Client: The target is the SpoIIAA-like protein from Flavobacteriaceae: MRIEDSIYKDKYVKKITIEIGELYFFERFIVSEINEGAHFTWTIAEKIINHAYDHYGKDIKVVYIANRINTYNINPQDWLNFYKERHHLEGLAIVAYTKLGLMNVVLEKIFTQTRLKKFNNLDDAIKWALSLEDSRNLKATNEF
The starting antibody Fv, heavy chain then light, each numbered straight along its own sequence: VH: QVQLQESGAEVMKPGASVKISCKATGYTFTSGLIEWVKQRPGHGLEWIGEISLKWGRTYYNEKFKGKATFTADTSSNTAYMQLSSLTSEDSAVYYCARTGPSYNYWGQGTTLTVSS VL: DIELTQSPATLSVTPGDSVSLSCRASQSIANLLHWYQQKSHESPRLLIKYATTLESGIPSRFSGSGSGTDFTLSINSVETEDFGMYFCQQLIPPNTTFGGGTKLEIK

In silico complex, binder last:
């Protein structure tokens, strides 16, 4: 389910259009919806990290939720770079609506070594994101 | 220009402990890892583990748990590796490295000699 | 866990020869492999990243090929500065591993 078609449509505080999709900024988590057939590279991830720092500041870690409404490409080296830079994030959620076509052995190993979790719906991913953070510093958390 | 500068060579007795430093200069990081690698003649290169310079989070190769301990000082951009209960098998060159999407930097190496 | 076997252990050549160095992984690592050069008393120098991509500043006589389990570093027309040790590294976290190395020496 897309953010704009969900109960969360009016709950994000900022929407940014990037060249390969949309970013929806909530109080302490980001949801991305990437375009069909795009290439999600480390260069794109770096831009997203910079947007997150501009919005949240460098001292607050957030959860990133990849809402995979569409099919797009991530190469093994880009997954590795996401792993190496994992400390920018409190957690990483992947929401898949189809069988992800069994993740290859490389991706499975990367998954077991990070605070990364797979979901089949957006609501569960958002619930998990909220469970990871200490809510005492979230002035806008009550807006859910 | 990013550089990794390690501390000088050490000669130690068995049973002692040693602390090797790795200072990063030339760029201020908001993230990234310092990795540690052991090289003995005839045994090649072995990855010891990693530490996040900013967050202090560590991961150790199981082989080196209990042997190596990582710490970091973010104010000086310096990572440390302590090796405990030294034996002759700990005699090696130890590298710190920083590897990532657009960078691959290695320190000059610290030679550790453990002799009885 | 993932073992890398490099062959040959030593390769003796004359400057101007073309050579290939092998690295084999015990299981598939996709393209997650780096090639390094190490000269005596120096730290490793990255030559090829992700199996096939030449690192900036590395001469074009170096090239990498392969994916999965079988990888090759090729040097077209070896120069005197190329003699030294060559290592492959697999990049699957958390425990990255290195091959035992190939010594490239003057004949």
């Amino acid at each position: 389910m897309r953010i704009e078609d969900s109960i969360y449509k009016d709950k994000y505080v900022k929407k940014i259009t990037i060249e390969i999709g949309e970013l929806y900024f909530f109080e302490r988590f980001i949801v991305s919806e990437i375009n069909e057939g795009a290439h999600f590279t480390w260069t794109i991830a770096e831009k997203i990290i910079n947007h997150a720092y501009d919005h949240y500041g460098k001292d607050i870690k957030v959860v990133y939720i990849a809402n995979r409404i569409n099919t797009y490409n991530i190469n093994p080296q880009d997954w590795l770079n996401f792993y190496k830079e994992r400390h920018h994030l409190e957690g990483l959620a992947i929401v898949a609506y189809t069988k992800l076509g069994l993740m290859n052995v490389v991706l499975e190993k990367i998954f077991t070594q990070t605070r990364l979790k797979k979901f089949n719906n957006l609501d569960d991913a958002i619930k998990w994101a909220l469970s990871l953070e200490d809510s005492r510093n979230l002035k806008a958390t009550n807006e859910f | 220009q990013v550089q990794l500068q390690e501390s000088g060579a050490e000669v130690m007795k068995p049973g002692a402990s040693v602390k090797i430093s790795c200072k990063a200069t030339g760029y201020t990081f908001t993230s990234g890892l310092i990795e540690w690698v052991k090289q003995r003649p005839g045994h090649g290169l072995e990855w010891i583990g990693e530490i996040s310079l900013k967050w202090g989070r560590t991961y150790y190769n199981e082989k080196f748990k209990g042997k190596a301990t990582f710490t970091a000082d973010t104010s000086s951009n310096t990572a440390y590796m302590q090796l405990s209960s030294l034996t002759s098998e700990d005699s090696a060159v130890y590298y710190c490295a920083r590897t990532g999407p657009s960078y691959n930097y290695w320190g000059q190496g610290t030679t550790l000699t453990v002799s009885s | 866990d993932i073992e890398l076997t490099q062959s040959p252990a030593t390769l003796s050549v004359t400057p101007g020869d073309s050579v290939s160095l092998s690295c084999r992984a015990s299981q598939s690592i996709a393209n997650l492999l780096h090639w390094y050069q190490q000269k005596s008393h120096e730290s490793p120098r990255l030559l090829i990243k992700y199996a096939t991509t030449l690192e900036s500043g590395i001469p074009s006589r170096f090239s990498g090929s392969g994916s999965g389990t079988d990888f090759t570093l090729s040097i077209n027309s070896v120069e005197t500065e190329d003699f030294g040790m060559y290592f492959c590294q697999q990049l699957i976290p958390p425990n990255t591993t290195f091959g035992g190395g190939t010594k490239l020496e003057i004949k």
Where does the antibody sit?

Consultant: Mostly on target helices, with some loops at the edge. The heavy chain covers a charged stretch, K84, E85, R86 and H87, and reaches the K58 to K61 loop. The light chain covers a greasier patch, P76, L80, V106 and I110, beside Q77 and K109. Antibody residues carry H: or L: here; target residues carry no prefix. All structures and outcomes are computed, not measured, so every statement about binding is a forecast from a model.

Client: Start with the mutant H:T99G/L:L91P. H:T99 hydrogen-bonds to K84 through both backbone and side chain, and L:L91 packs against L80. What happens?

Consultant: The pair is predicted to be strongly deleterious, so the baseline stays. The model finds no reliable placement, so new contacts can't be read. One likely factor is that glycine has no side chain to hydrogen-bond with K84, but the two changes aren't separated.

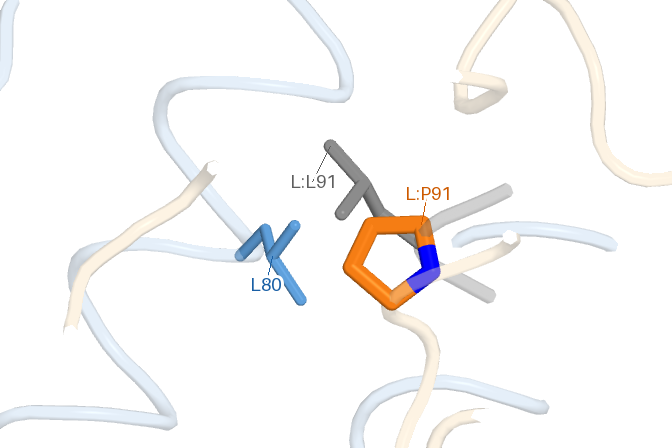
Close-up of L:L91P, with target residue L80 in blue, the old side chain in gray and the new one in orange. Dashes in these pictures mark polar contacts in a single prediction; the text follows the consensus of the predictions, so the two can differ.

Client: And H:K54G/L:L32D? H:K54 hydrogen-bonds to the backbone of K58, while L:L32 packs on P76, Q77 and L80.

Consultant: That mutant is predicted to bind far more weakly, and the baseline is kept. Again the modelled pose can't be trusted. Aspartate probably suits this spot badly, since it puts a charge against the nonpolar P76 and L80. The loss of the lysine may matter too.

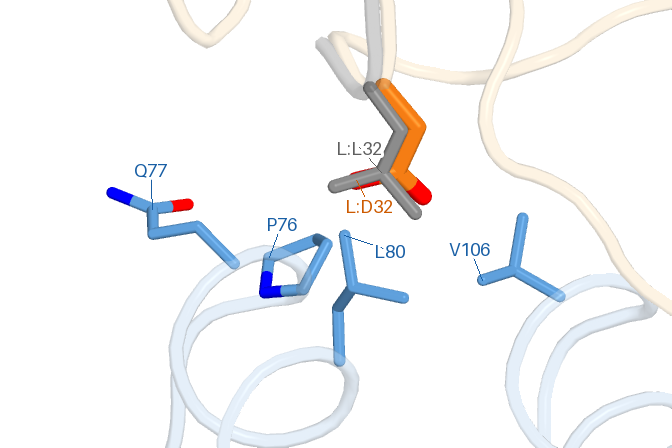
L:L32D laid onto the earlier design's pose, with target residues P76, Q77, L80 and V106.

Client: Next, H:F29Y/H:I34M/L:A30W. Neither heavy-chain residue touches the target steadily, and L:A30 packs only on P76.

Consultant: This triple change is predicted to be beneficial and becomes the baseline. L:W30 now packs on P76, V105, V106, K109 and I110, and the backbone of L:S28 gains a hydrogen bond to K109. A large aromatic side chain plausibly covers this patch better than alanine's methyl. The two heavy-chain changes still make no steady contact, so their share is unclear.

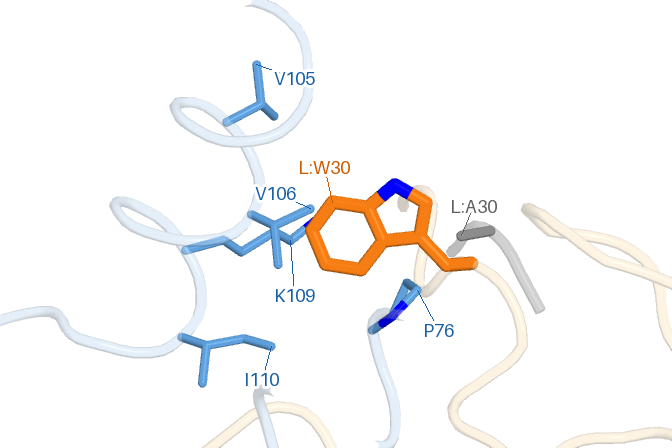
Close-up of L:A30W, with target residues P76, V105, V106, K109 and I110.

Client: What about H:Y29N/L:W30G? H:Y29 has no steady contact, and L:W30 has the broad packing you just described.

Consultant: The calculation disfavors it heavily, so it is dropped. L:G30 touches nothing steadily, and the L:S28 hydrogen bond to K109 disappears. L:L32 picks up packing on V106, which doesn't compensate. Glycine simply has no side chain to fill the space, the likeliest reason here, as H:N29 makes no steady contact either.

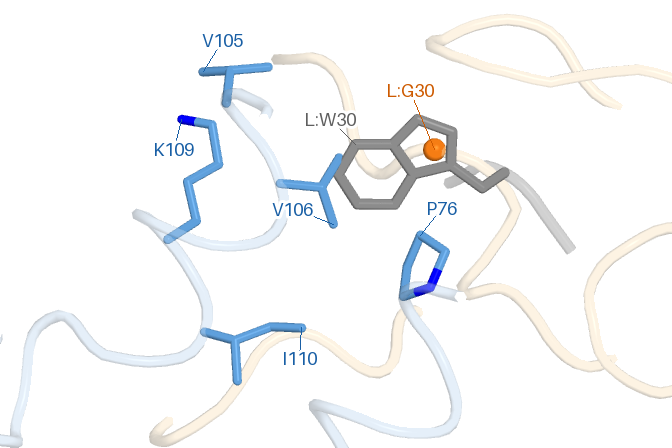
Close-up of L:W30G, with target residues P76, V105, V106, K109 and I110.

Client: Then H:L33F/L:P94N. H:L33 only grazes K84 and R86, and L:P94 only grazes Y83.

Consultant: Together they are predicted to stabilize the complex, and the mutant is the new baseline. H:F33 packs on R86 and H87, L:N94 hydrogen-bonds to Y83, and H:Y59 now packs on R86. H:K54 loses its hydrogen bond to the K58 backbone. An aromatic ring probably suits the R86 and H87 side chains better than leucine does, though L:N94 may share the credit.

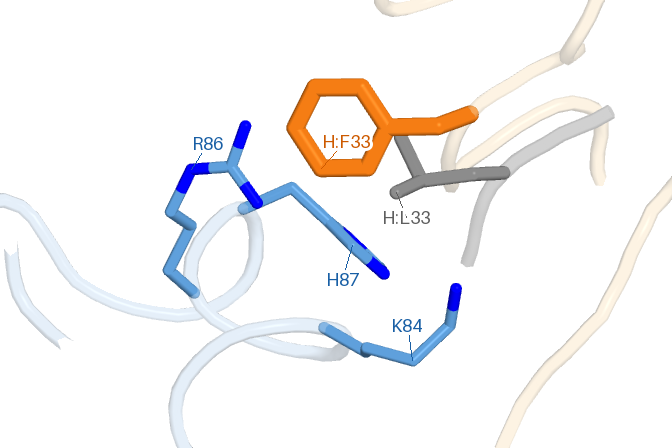
Close-up of H:L33F, with target residues K84, R86 and H87.

Client: Try H:F33D/H:G100Y/L:L32H. H:F33 packs on R86 and H87, H:G100 lies lightly against N81 and K84, and L:L32 packs on P76, Q77 and L80.

Consultant: Predicted to be severely damaging; the baseline holds. No dependable pose emerges, so the three can't be ranked against each other. Histidine is more polar than leucine, which may cost contact with P76 and L80.

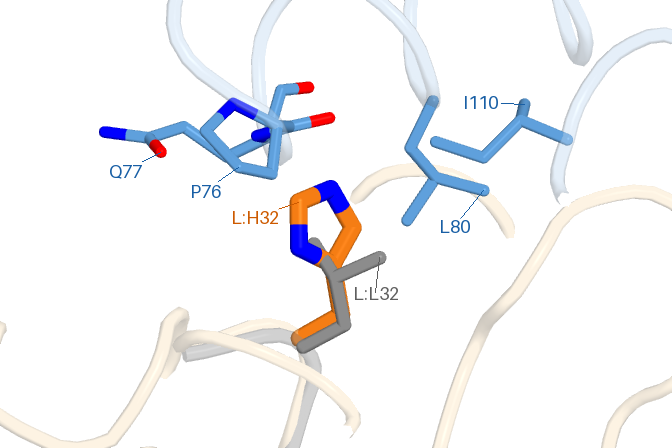
L:L32H laid onto the earlier design's pose, with target residues P76, Q77, L80 and I110.

Client: How does H:G32R/L:Y50L do? H:G32 makes slight contact with H87. L:Y50 packs on Q77 and hydrogen-bonds to N81.

Consultant: It is predicted to destabilize the complex by a wide margin, and it isn't carried forward. The whole pose shifts. H:R32 packs on H87 and H:E50 gains a salt bridge with K84, but H:T99 loses a hydrogen bond to K84. L:L50 keeps Q77 and loses N81, probably because leucine has no hydroxyl.

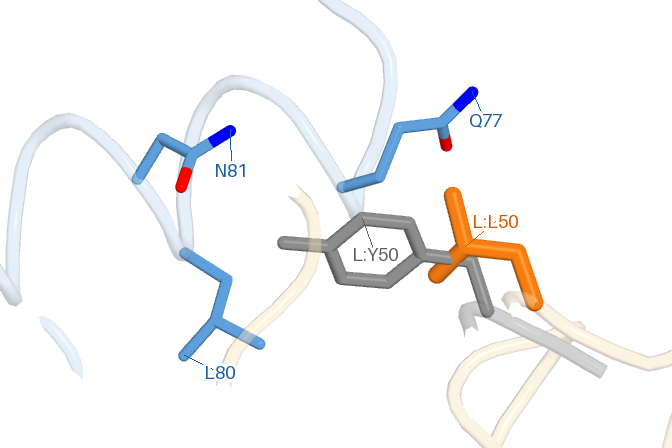
Close-up of L:Y50L, with target residues Q77, L80 and N81.

Client: Now H:Y29K/H:G100P. H:Y29 sits lightly against K58, and H:G100 lightly against N81 and K84.

Consultant: Predicted to bind much more weakly, so the baseline is unchanged. There is no credible pose to read. Lysine near K58 sets like charges close together, which may contribute, but the proline could be equally at fault.

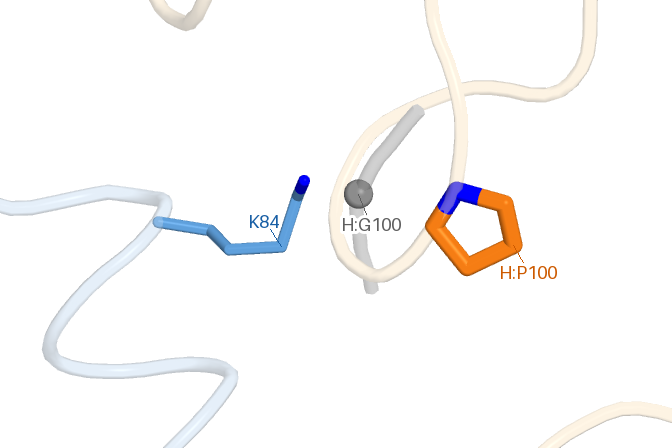
H:G100P laid onto the earlier design's pose, with target residue K84.

Client: And H:R57K/H:Y103G/L:N31D? H:R57 lies near the like-charged R115, H:Y103 packs on and hydrogen-bonds to E85, and L:N31 hydrogen-bonds to Q77.

Consultant: The forecast is deeply unfavorable, and the mutant is rejected. The contacts can't be resolved with confidence. Glycine cannot replace tyrosine's side-chain contact with E85, a plausible part of the loss, but three changes came at once.

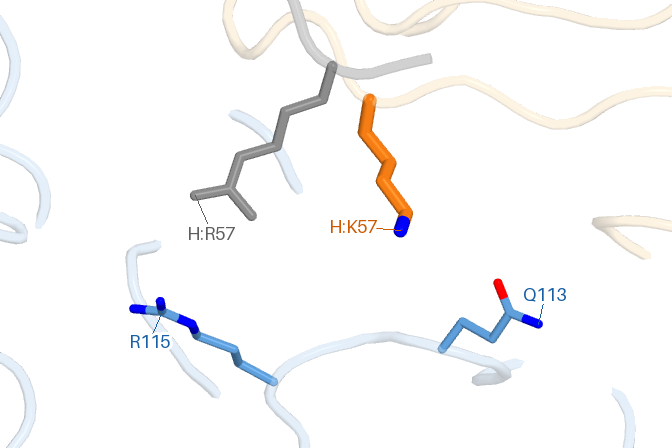
H:R57K laid onto the earlier design's pose, with target residues Q113 and R115.

Client: What about H:G32R/L:W30L? H:G32 again just reaches H87, and L:W30 packs on P76, V105, V106 and K109.

Consultant: The calculation strongly disfavors it; the baseline stands. H:R32 does form a salt bridge with E85 and packs on H87. Yet L:L30 keeps only P76, and L:Q27 loses its hydrogen bond to K109. Leucine is nonpolar but smaller than tryptophan, and probably covers too little.

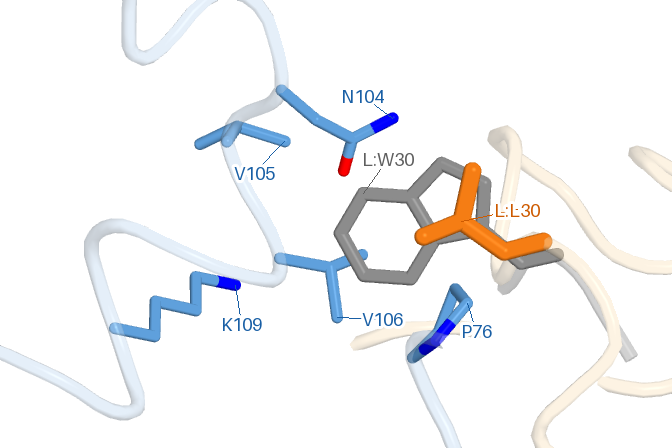
Close-up of L:W30L, with target residues P76, N104, V105, V106 and K109.

Client: Then H:G32P/H:E50Q/L:I92V. H:G32 has its slight H87 contact, H:E50 forms a salt bridge with R86, and L:I92 packs on K109.

Consultant: A large predicted loss, so nothing is carried over. The model can't place this mutant convincingly. Glutamine is uncharged and can't keep the salt bridge with R86, which is one likely cost among three changes.

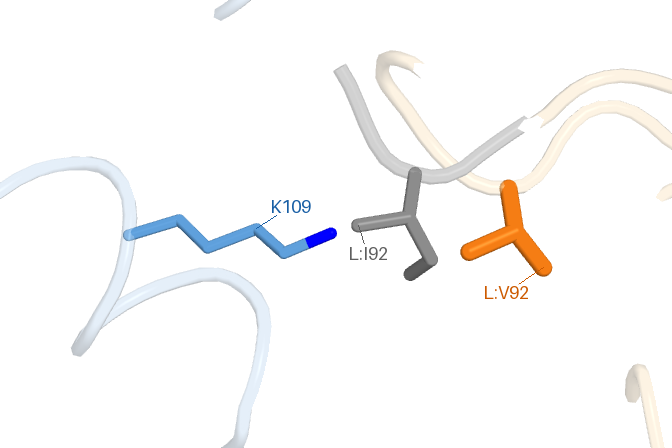
Close-up of L:I92V, with target residue K109.

Client: Take H:S31G/L:N95P. H:S31 barely meets H87, and L:N95 has no steady contact.

Consultant: The pair is predicted to be advantageous and is now the baseline. The backbone of H:G31 hydrogen-bonds to H87, and H:K54 regains its hydrogen bond to the K58 backbone. Glycine's small size may let the backbone come close enough. L:P95 still touches nothing steadily, so the contacts don't show what it adds.

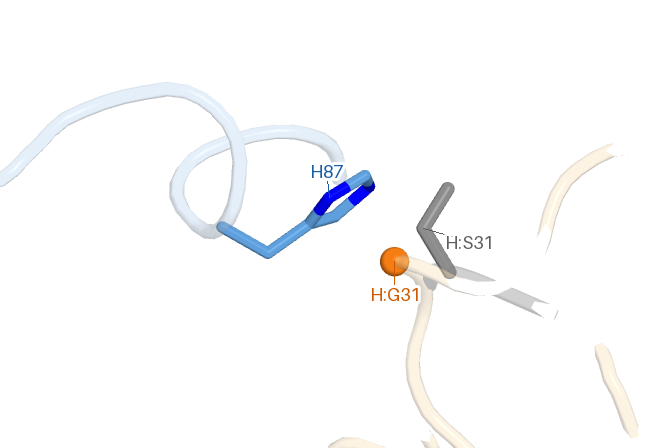
Close-up of H:S31G, with target residue H87.

Client: How about H:W55R/L:W30Y? H:W55 packs on K61 and hydrogen-bonds to the H87 backbone, while L:W30 packs on P76, V106 and K109.

Consultant: Predicted to bind more weakly, a plain loss though not among the steepest, and the baseline is kept. H:R55 gains a salt bridge with E90 but sits near the like-charged K61, and the H:G31 hydrogen bond to H87 is lost. L:Y30 keeps P76 and V106 but not K109. That like-charge crowding may explain part of it.

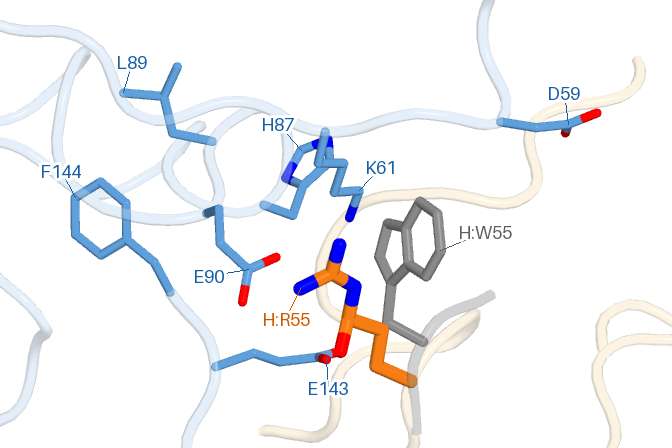
Close-up of H:W55R, with target residues D59, K61, H87, L89, E90, E143 and F144.

Client: And H:R57Y/H:P101Q? H:R57 lies near R115 but has a salt bridge with E143, and H:P101 packs on W42, N81 and E85.

Consultant: It is predicted to be highly deleterious, so it goes no further. H:Y57 packs on K61 instead. H:Q101 gains hydrogen bonds to N81 and loses E85. Tyrosine carries no positive charge to pair with E143, probably a real cost, though the changes aren't separated.

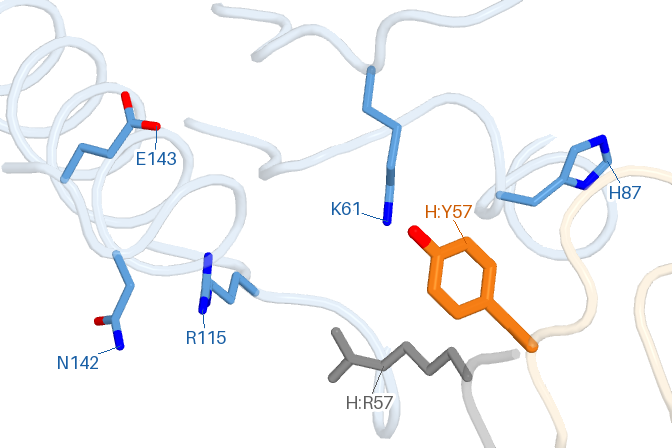
Close-up of H:R57Y, with target residues K61, H87, R115, N142 and E143.

Client: Next, H:G31S/L:W30E. The H:G31 backbone hydrogen-bonds to H87, and L:W30 packs on P76, V106 and K109.

Consultant: Predicted to be damaging, to a plain rather than extreme degree, and the baseline remains. H:S31 only brushes H87, and L:E30 holds P76 alone, although L:L32 gains V106. Glutamate could in principle attract K109, but no such contact appears. It probably lacks the nonpolar surface this patch favors.

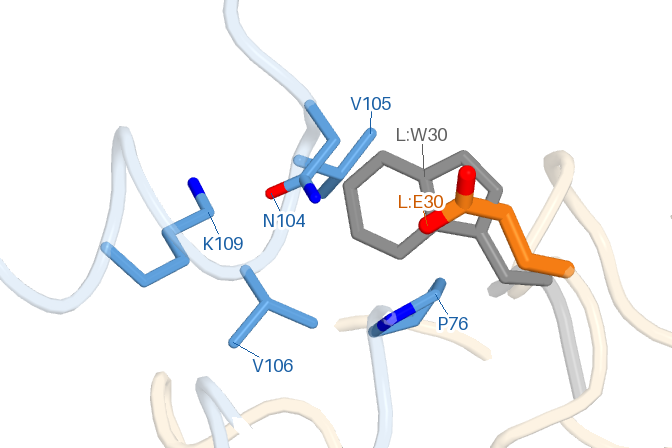
Close-up of L:W30E, with target residues P76, N104, V105, V106 and K109.

Client: Which design ends up best?

Consultant: The H:S31G/L:N95P mutant, which also carries H:F29Y, H:I34M, H:L33F, L:A30W and L:P94N. It is predicted to bind far more tightly than the start, with a confidently modelled interface: VH: QVQLQESGAEVMKPGASVKISCKATGYTYTGGFMEWVKQRPGHGLEWIGEISLKWGRTYYNEKFKGKATFTADTSSNTAYMQLSSLTSEDSAVYYCARTGPSYNYWGQGTTLTVSS VL: DIELTQSPATLSVTPGDSVSLSCRASQSIWNLLHWYQQKSHESPRLLIKYATTLESGIPSRFSGSGSGTDFTLSINSVETEDFGMYFCQQLIPNPTTFGGGTKLEIK

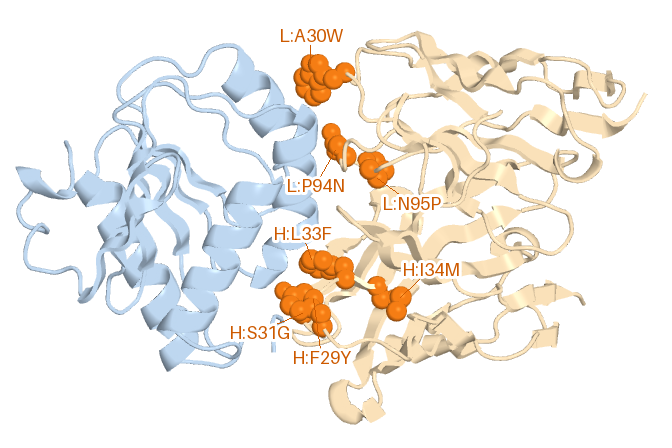
The whole final complex, with the target in pale blue, the binder in pale orange and the changed side chains as orange spheres.

Client: So what does this target want from a binder?

Consultant: The predictions favor a large aromatic at L:30, over P76, V106 and K109. Tryptophan is the best seen; glycine, leucine, tyrosine and glutamate all came with losses, each alongside another change. At L:32, keep a nonpolar side chain against P76 and L80, and avoid aspartate or histidine.

On the heavy chain, they favor phenylalanine at H:33 beside R86 and H87, and glycine at H:31, where the backbone meets H87. Charge should be matched: glutamate at H:35 and H:50 for K84 and R86, and arginine at H:57 for E143. Keep H:T99 for K84, H:Y103 for E85, H:W55 for K61 and H87, and L:Y50 for Q77 and N81.

Be wary of replacing the glycines at H:32 and H:100. Every mutant that did so fared far worse, even when H:R32 gained a salt bridge. Most of these changes came in groups, so the lessons about single positions remain tentative, and whether the final design truly binds is unknown.